# Mutating a minibinder against a transient receptor ion channel domain-containing protein

Our target is a transient receptor ion channel domain-containing protein from Neoptera.

Here is its sequence: MADEKKHLDGVGLQIEGPGISFKRPVEMPNLPKSLSLEEKKYLLAVERGDAANVRRILQRAHRRHNIDMNCADSLGRGALVLAIEGENLEMVELLVVMGVETRDALLHAINSEFVEAVELLNYK

And here is our starting minibinder: QNDAGLPPEERERRYERRHKKQLLRDAEGVLAFYIREGKSEEAIEAVRFNVRRLRAELAASAA

Predicted complex (target, then binder):
Amino acid sequence: MADEKKHLDGVGLQIEGPGISFKRPVEMPNLPKSLSLEEKKYLLAVERGDAANVRRILQRAHRRHNIDMNCADSLGRGALVLAIEGENLEMVELLVVMGVETRDALLHAINSEFVEAVELLNYK
Amino acid sequence: QNDAGLPPEERERRYERRHKKQLLRDAEGVLAFYIREGKSEEAIEAVRFNVRRLRAELAASAA
Repeated sequence: MADEKKHLDGVGLQIEGPGISFKRPVEMPNLPKSLSLEEKKYLLAVERGDAANVRRILQRAHRRHNIDMNCADSLGRGALVLAIEGENLEMVELLVVMGVETRDALLHAINSEFVEAVELLNYK
Repeated sequence: QNDAGLPPEERERRYERRHKKQLLRDAEGVLAFYIREGKSEEAIEAVRFNVRRLRAELAASAA
């Protein structure tokens, strides 16, 4: 909590209390992130319908946290959106089961009229 | 598997059942992992719900 670190009090090193904080809520989600090579491979495997590879990638991601399974391409499409655009219900099921976030994909499935995907994503 | 001699419709049903069994194994693995990691109750319940759904679907397809 350096005095002159100015507005950084919200994000810190020493977090307790109102000191330096980072309790800055998630700050800047508005910039697209560059995808790592492994994240590009993940999204490509989803797009190709390669479920065995996607399963292996996500199993590894759970253990190692080496990719953001909710990453998106330069058009803002994450794995679930790609699966929905490909009408690949099996891939949608796999991604949901593996813990990929579903909020944005539900709206996309509704707009695409992919009824089985809507039912799967909304069943919660 | 040795599905090659089956009618197309039966081949499809067997594939779908095998796929669902694999999904159930996946969901059970994620559930165990989430519990071990101490994920939020909301995250754990979402996965537990998937496990229950897949079990019900498999039971229905066996009838």

Every structure and binding effect we discuss is computed, not measured.

## Histidine 19, glutamine 22 and valine 30, each to arginine

We begin on the binder's first helix. His19 rests on target Glu90 and hydrogen-bonds to target Glu93, Gln22 lies against target Arg55, and Val30 meets target His62 and Met98. Placing arginine at all three sites is predicted to reduce affinity compared with the starting design.

No reliable binding pose emerges. Added bulk and positive charge near target Arg55 may be responsible. The starting design remains the parent, our best so far and the one we mutate next.

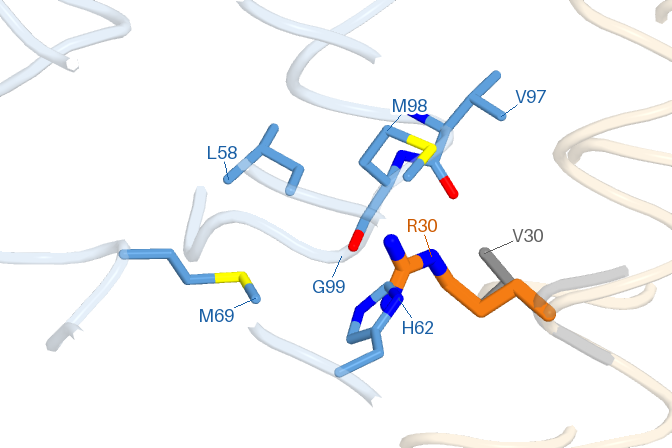
Valine 30 to arginine, overlaid on the parent's pose, with the old side chain gray, the new one orange, and target residues including His62 and Met98 blue. Only one of the repeated predictions is pictured each time, with dashes for its possible hydrogen bonds; the description keeps to bonds found in a majority of the models.

## Histidine 19 to tryptophan, tyrosine 34 to phenylalanine

Again we replace His19, beside the target's two glutamates, along with Tyr34, which only grazes target His62, Met98 and Gly99. Following these mutations, the binder is expected to bind more tightly.

Trp19 keeps both glutamate contacts, including the hydrogen bond, and reaches target Ala51 and Leu94. Its larger ring plausibly covers more nonpolar surface while still offering an NH donor. Phe34 brushes target Gly99, binder Ala27 eases off target Val97, and binder Glu57 no longer sits near the like charge of target Glu93. We cannot divide the credit, and both mutations enter the new parent.

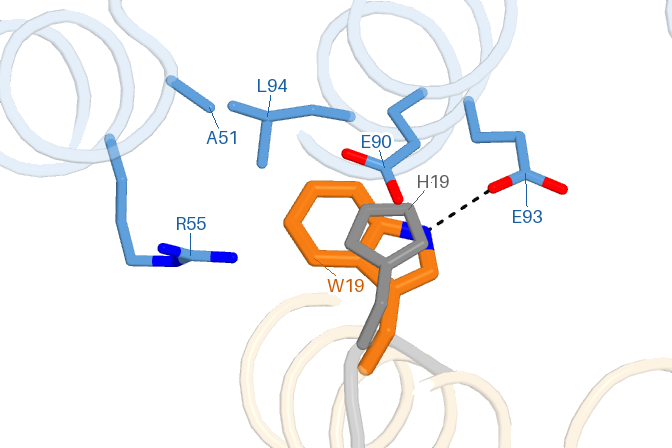
Histidine 19 to tryptophan, with target Ala51, Glu90, Glu93 and Leu94.

## Aspartate 26 to valine, alanine 27 to glutamate

Binder Asp26 nestles against target Arg55 and Met98, forming a salt bridge with the arginine, while Ala27 skims target Val97. In this double mutant, predicted binding is greatly diminished.

The variant has no dependable pose. Valine cannot form the salt bridge, and glutamate brings charge to a nonpolar spot, so either could hurt.

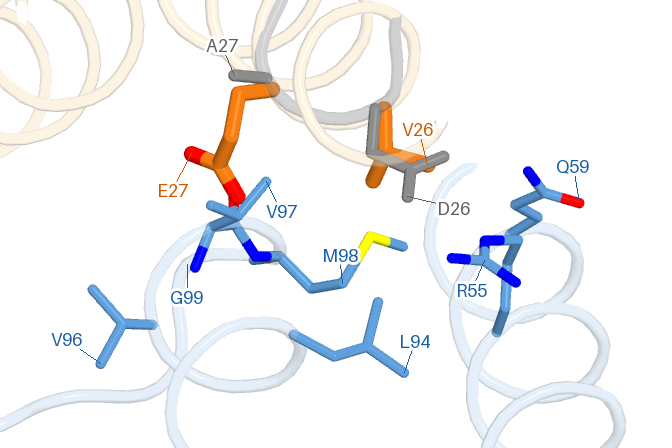
Aspartate 26 to valine and alanine 27 to glutamate, on the parent's pose near target Arg55, Val97 and Met98.

## Tryptophan 19 to aspartate, aspartate 26 to tryptophan, glutamate 37 to tyrosine

In the parent, Trp19 bonds to target Glu93, Asp26 pairs with target Arg55, and Glu37 just reaches target His65. Per the model, these mutations probably impair recognition severely.

We get no trustworthy contacts, but the chemistry suggests two problems: an acid now faces the target's glutamates, and the target's arginine loses its partner.

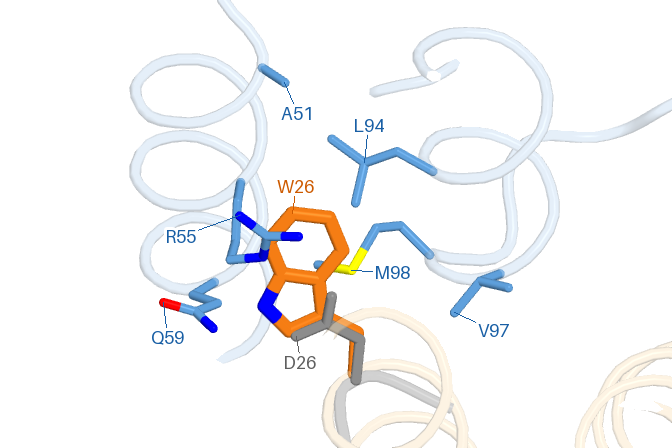
Aspartate 26 to tryptophan, on the parent's pose beside target Arg55 and Met98.

## Aspartate 26 to leucine, arginine 53 to methionine

Here two charged binder residues turn nonpolar: Asp26, the partner of target Arg55, and Arg53, which leans on target Tyr123 from the second helix. As a result, computed affinity decreases sharply.

The binder's placement becomes uncertain. Leucine resembles aspartate in shape, which hints that charge matters, although the methionine may contribute.

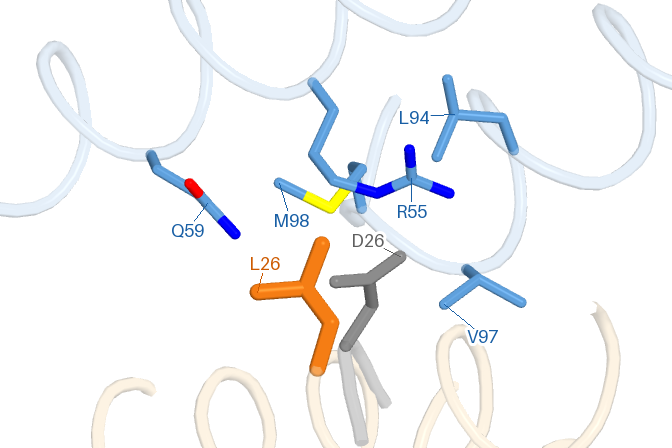
Aspartate 26 to leucine, on the parent's pose near target Arg55 and Met98.

## Aspartate 26 to phenylalanine, phenylalanine 34 to valine

This variant puts a ring where Asp26 meets target Arg55, and removes one where Phe34 brushes target Gly99. With both in place, the modelled binder appears to fall far short of the parent.

No clear pose results. The missing salt bridge is again a likely cause, though we cannot separate it from the valine's effect.

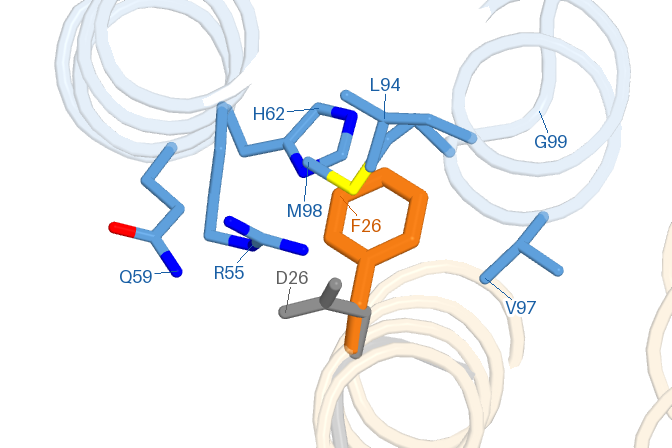
Aspartate 26 to phenylalanine, on the parent's pose among target Arg55, Gln59 and Met98.

## Tyrosine 15 to arginine, glutamine 22 to tryptophan, leucine 23 to valine

Binder Tyr15 touches and hydrogen-bonds to target Glu90, Gln22 flanks target Arg55, and Leu23 sits against target Glu93, Leu94 and Val97. Compared with the parent, this combination is predicted to reduce affinity greatly.

Without a settled pose, we can only infer why. Valine may be too short for leucine's place, and tryptophan may crowd the target's arginine.

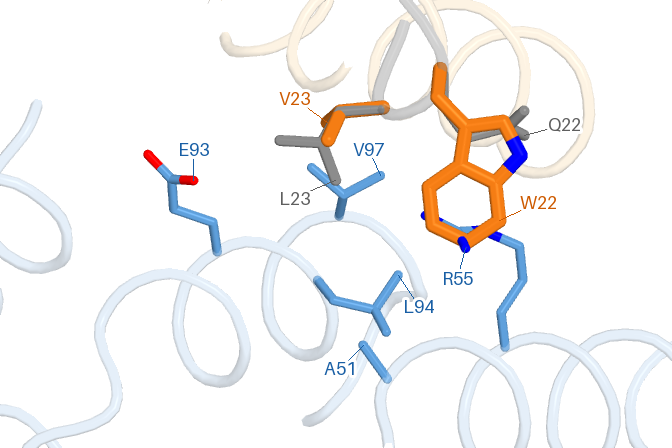
Leucine 23 to valine and glutamine 22 to tryptophan, on the parent's pose with target Arg55, Leu94 and Val97.

## Leucine 23 to alanine, phenylalanine 33 to tyrosine

Now Leu23, lying on target Glu93, Leu94 and Val97, shrinks to a methyl group, and Phe33, against target His62, gains a hydroxyl. Following these mutations, we expect much weaker binding.

The variant cannot be placed reliably. Both variants that shorten binder Leu23 fare badly, suggesting that its bulk matters, though neither isolates it.

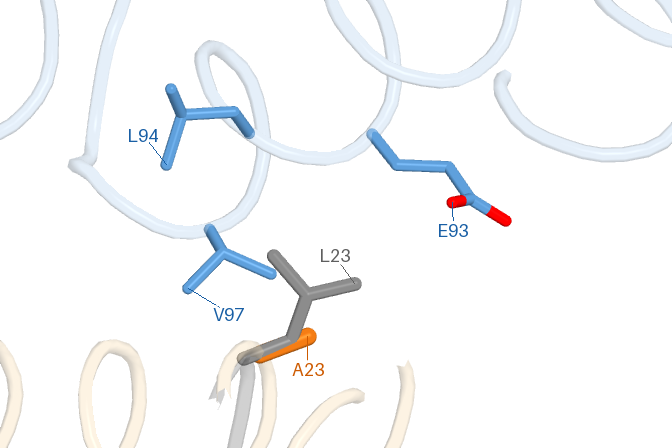
Leucine 23 to alanine, on the parent's pose facing target Glu93, Leu94 and Val97.

## Aspartate 26 to tyrosine

This time only binder Asp26 changes, at its seat against target Arg55 and Met98. The mutant's predicted binding is strongly diminished.

There is no convincing pose, and here one mutation is enough. The likely reason is the lost charge pair, perhaps compounded by the ring's size.

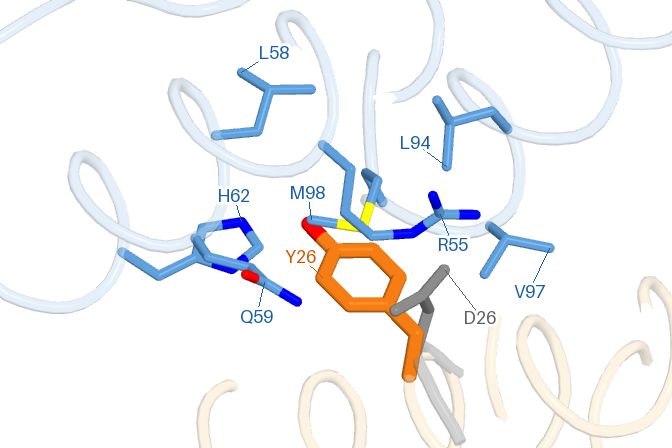
Aspartate 26 to tyrosine, on the parent's pose near target Arg55, Gln59 and Met98.

## Phenylalanine 49 to leucine, asparagine 50 to valine, arginine 53 to asparagine

Let's turn to the binder's second helix. Phe49 rests on target Tyr123 and Lys124, Asn50 grazes target Val96 and Val97, and Arg53 meets target Tyr123. Per the model, these replacements probably impair recognition.

The binder adopts a different pose. Leu49 brushes target Asn122, Asn53 hydrogen-bonds to it, and Val50 contacts target Leu106, Ile110 and Asn122. These contacts apparently do not make up for the old arrangement, so we keep the parent.

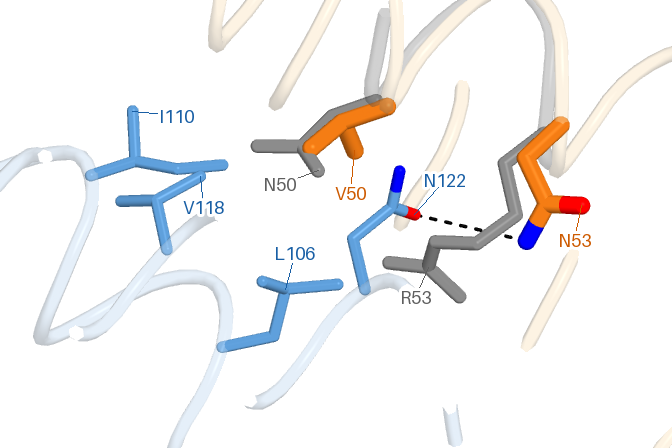
Asparagine 50 to valine and arginine 53 to asparagine, with the parent laid onto the new pose near target Leu106, Ile110 and Asn122.

## Aspartate 26 to isoleucine, phenylalanine 34 to threonine

Back on the first helix, Asp26 pairs with target Arg55 and Phe34 lightly touches target Gly99. As a result of replacing both, predicted affinity drops steeply.

The pose is unresolved. Beyond the lost salt bridge, both new side chains branch close to the backbone, which may destabilize the helix.

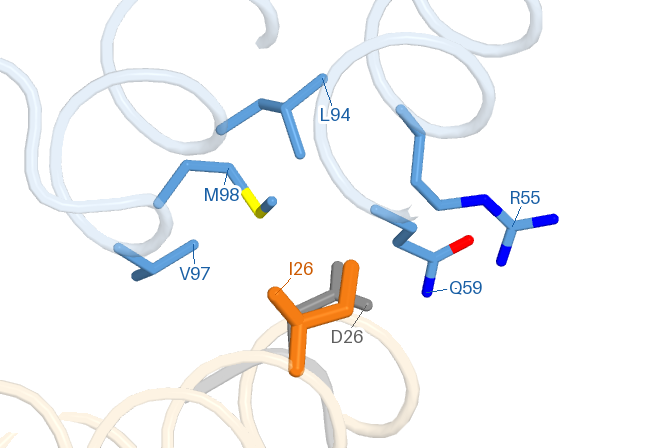
Aspartate 26 to isoleucine, with target Arg55, Leu94 and Met98.

## Glutamine 22 to glutamate, alanine 27 to lysine, arginine 53 to tyrosine

Binder Gln22 lies along target Arg55, Ala27 skims target Val97, and Arg53 leans on target Tyr123. With these mutations in place, the binder appears in the model to underperform the parent badly.

We have no firm contacts to explain this. An extra acid near the target's arginine sounds attractive, but lysine may fit poorly where alanine sits.

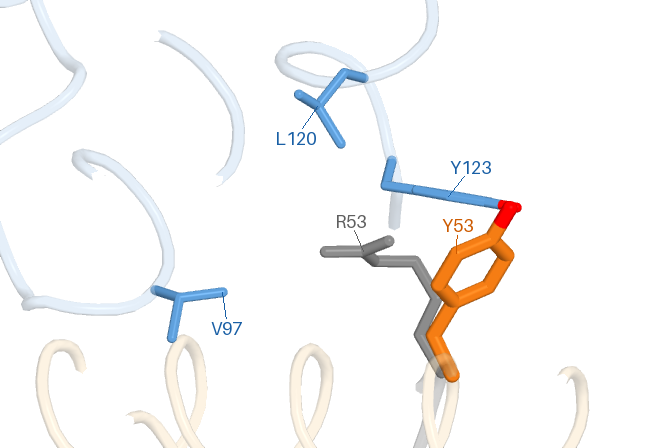
Arginine 53 to tyrosine, on the parent's pose beside target Val97, Leu120 and Tyr123.

## Aspartate 26 to glutamate, glutamate 37 to isoleucine, glutamate 57 to serine

Three binder acids change: Asp26 at target Arg55, Glu37 at the edge of target His65, and Glu57, which has no lasting target contact. Relative to the parent, this set is predicted to reduce affinity markedly.

No reliable pose appears, although position 26 keeps its charge. Side-chain length may therefore matter there too, but the other mutations could also be responsible.

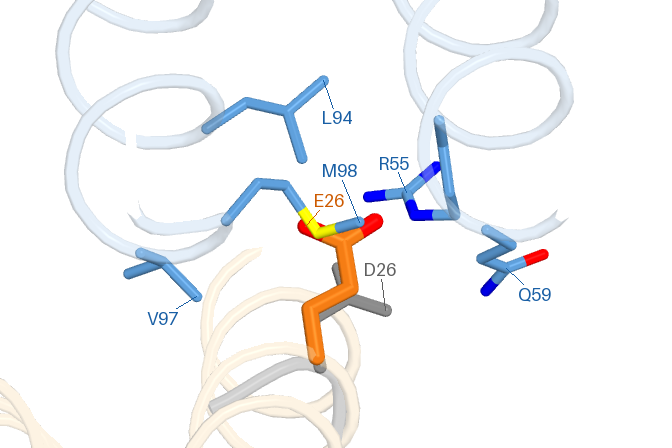
Aspartate 26 to glutamate, on the parent's pose near target Arg55 and Met98.

## Glutamate 37 to aspartate

Binder Glu37, in glancing contact with target His65, loses one methylene group and keeps its charge. Following this mutation, the binder is expected to bind far more tightly.

Asp37 now hydrogen-bonds to target His65. The shorter, less flexible side chain probably positions its carboxylate better. This variant becomes the parent.

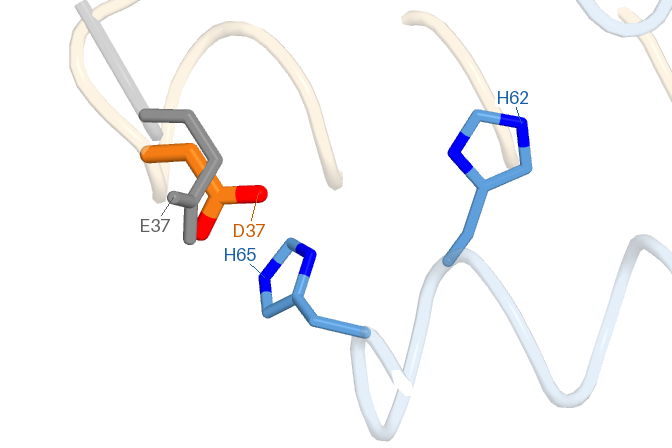
Glutamate 37 to aspartate, with target His62 and His65.

## Tryptophan 19, glutamine 22 and phenylalanine 33, each to arginine

In this parent, Trp19 covers target Ala51, Glu90 and Leu94 and bonds to target Glu93. Gln22 meets target Arg55, and Phe33 meets target His62 and Arg63. In the triple mutant, computed binding is greatly diminished.

Its placement is uncertain. Plausibly, it loses aromatic packing while bringing positive charges close to the target's own arginines.

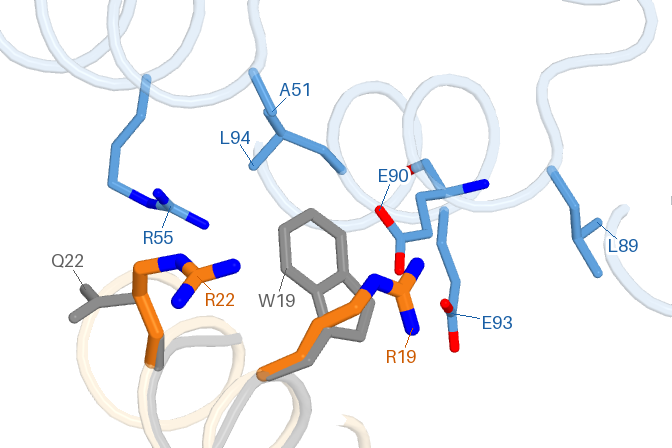
Tryptophan 19 and glutamine 22 to arginine, on the parent's pose with target Arg55, Glu90 and Glu93.

## Asparagine 50 to phenylalanine

Binder Asn50 makes only faint contact with target Val96 and Val97. Per the model, phenylalanine here probably impairs recognition severely.

No dependable pose remains. A nonpolar ring might seem suited to two valines, but there may simply be too little room.

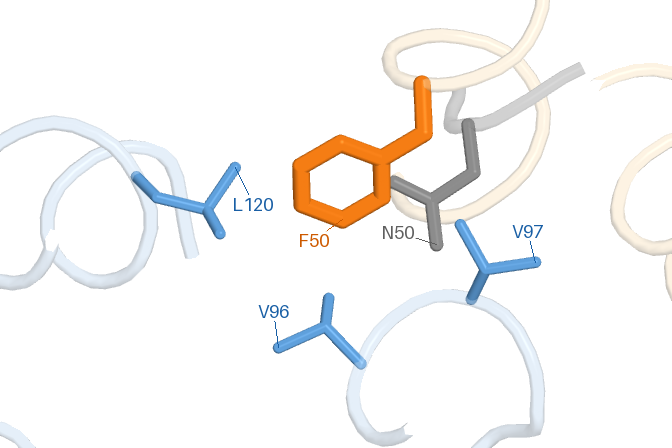
Asparagine 50 to phenylalanine, with target Val96, Val97 and Leu120.

## Glutamine 22 to isoleucine, aspartate 26 to leucine, asparagine 50 to histidine

Binder Gln22 and Asp26 both touch target Arg55, while Asn50 borders target Val96 and Val97. As a result of these mutations, modelled affinity decreases steeply.

The pose is again undefined. Losing the salt bridge is a likely cause, and histidine may add crowding.

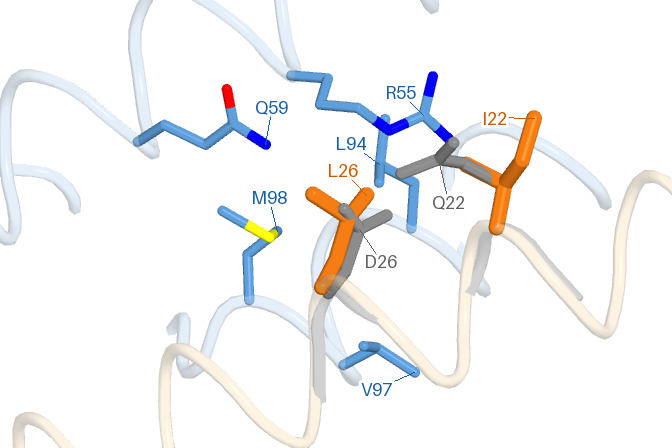
Aspartate 26 to leucine and glutamine 22 to isoleucine, on the parent's pose near target Arg55 and Met98.

## Glutamate 16 to arginine, valine 30 to alanine, phenylalanine 33 to aspartate

Binder Glu16 has no persistent target contact, Val30 touches target His62 and Met98, and Phe33 rests on target His62 and Arg63. With these mutations in place, the modelled binder appears to outbind the parent.

Asp33 lies against target His62 and hydrogen-bonds to it, Ala30 retains target Met98, and Arg16 finds no steady partner. Elsewhere, binder Asn50 bonds to the backbone of target Val96 and settles on target Val97, while Trp19 leaves target Leu94. Smaller side chains may let the helices reseat, though no single mutation can claim the gain. We keep all three.

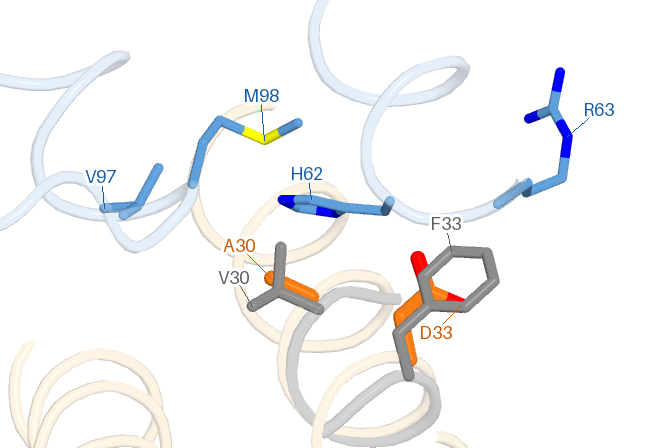
Valine 30 to alanine and phenylalanine 33 to aspartate, with target His62, Arg63 and Met98.

## What this target wants from a binder

That last variant is our best overall, predicted to bind far better than the start. It carries the new residues Arg16, Trp19, Ala30, Asp33, Phe34 and Asp37.

Here is its sequence: QNDAGLPPEERERRYRRRWKKQLLRDAEGALADFIRDGKSEEAIEAVRFNVRRLRAELAASAA

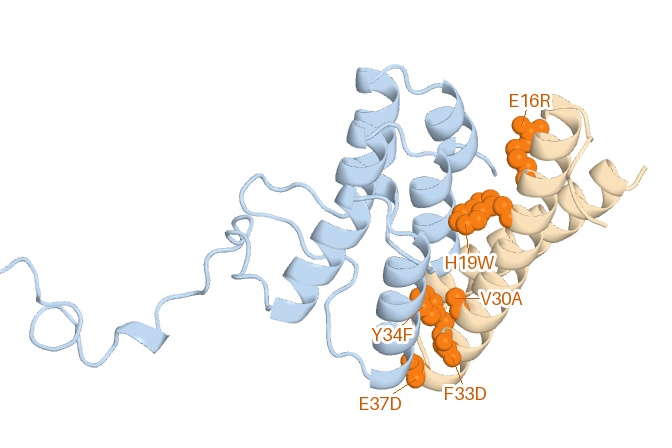
The final complex, with the target pale blue, the binder pale orange, and side chains that differ from the start as orange spheres.

At the centre of the binder's first helix, the predictions favor Asp26, salt-bridged to target Arg55, with Gln22 alongside. Around it they favor nonpolar side chains: Leu23 against target Leu94, and the small Ala27 and Ala30 against target Val97 and Met98.

Toward one end, they favor aromatic hydrogen-bond donors, Tyr15 and Trp19, facing target Glu90 and Glu93. Toward the other, they favor short acids near histidines. Asp33 bonds to target His62, with Phe34 packed beside it. Asp37 gives the clearest single gain, although its bond to target His65 is not among the final model's main contacts. On the second helix, they favor keeping Phe49 and Arg53 against target Tyr123, and a compact, polar Asn50 at the backbone of target Val96.

Finally, the predictions argue against replacing binder Asp26 or putting a bulky ring at position 50. More tentatively, since those mutations come in groups, they also discourage shortening binder Leu23 and lining the first helix's binding face with arginines.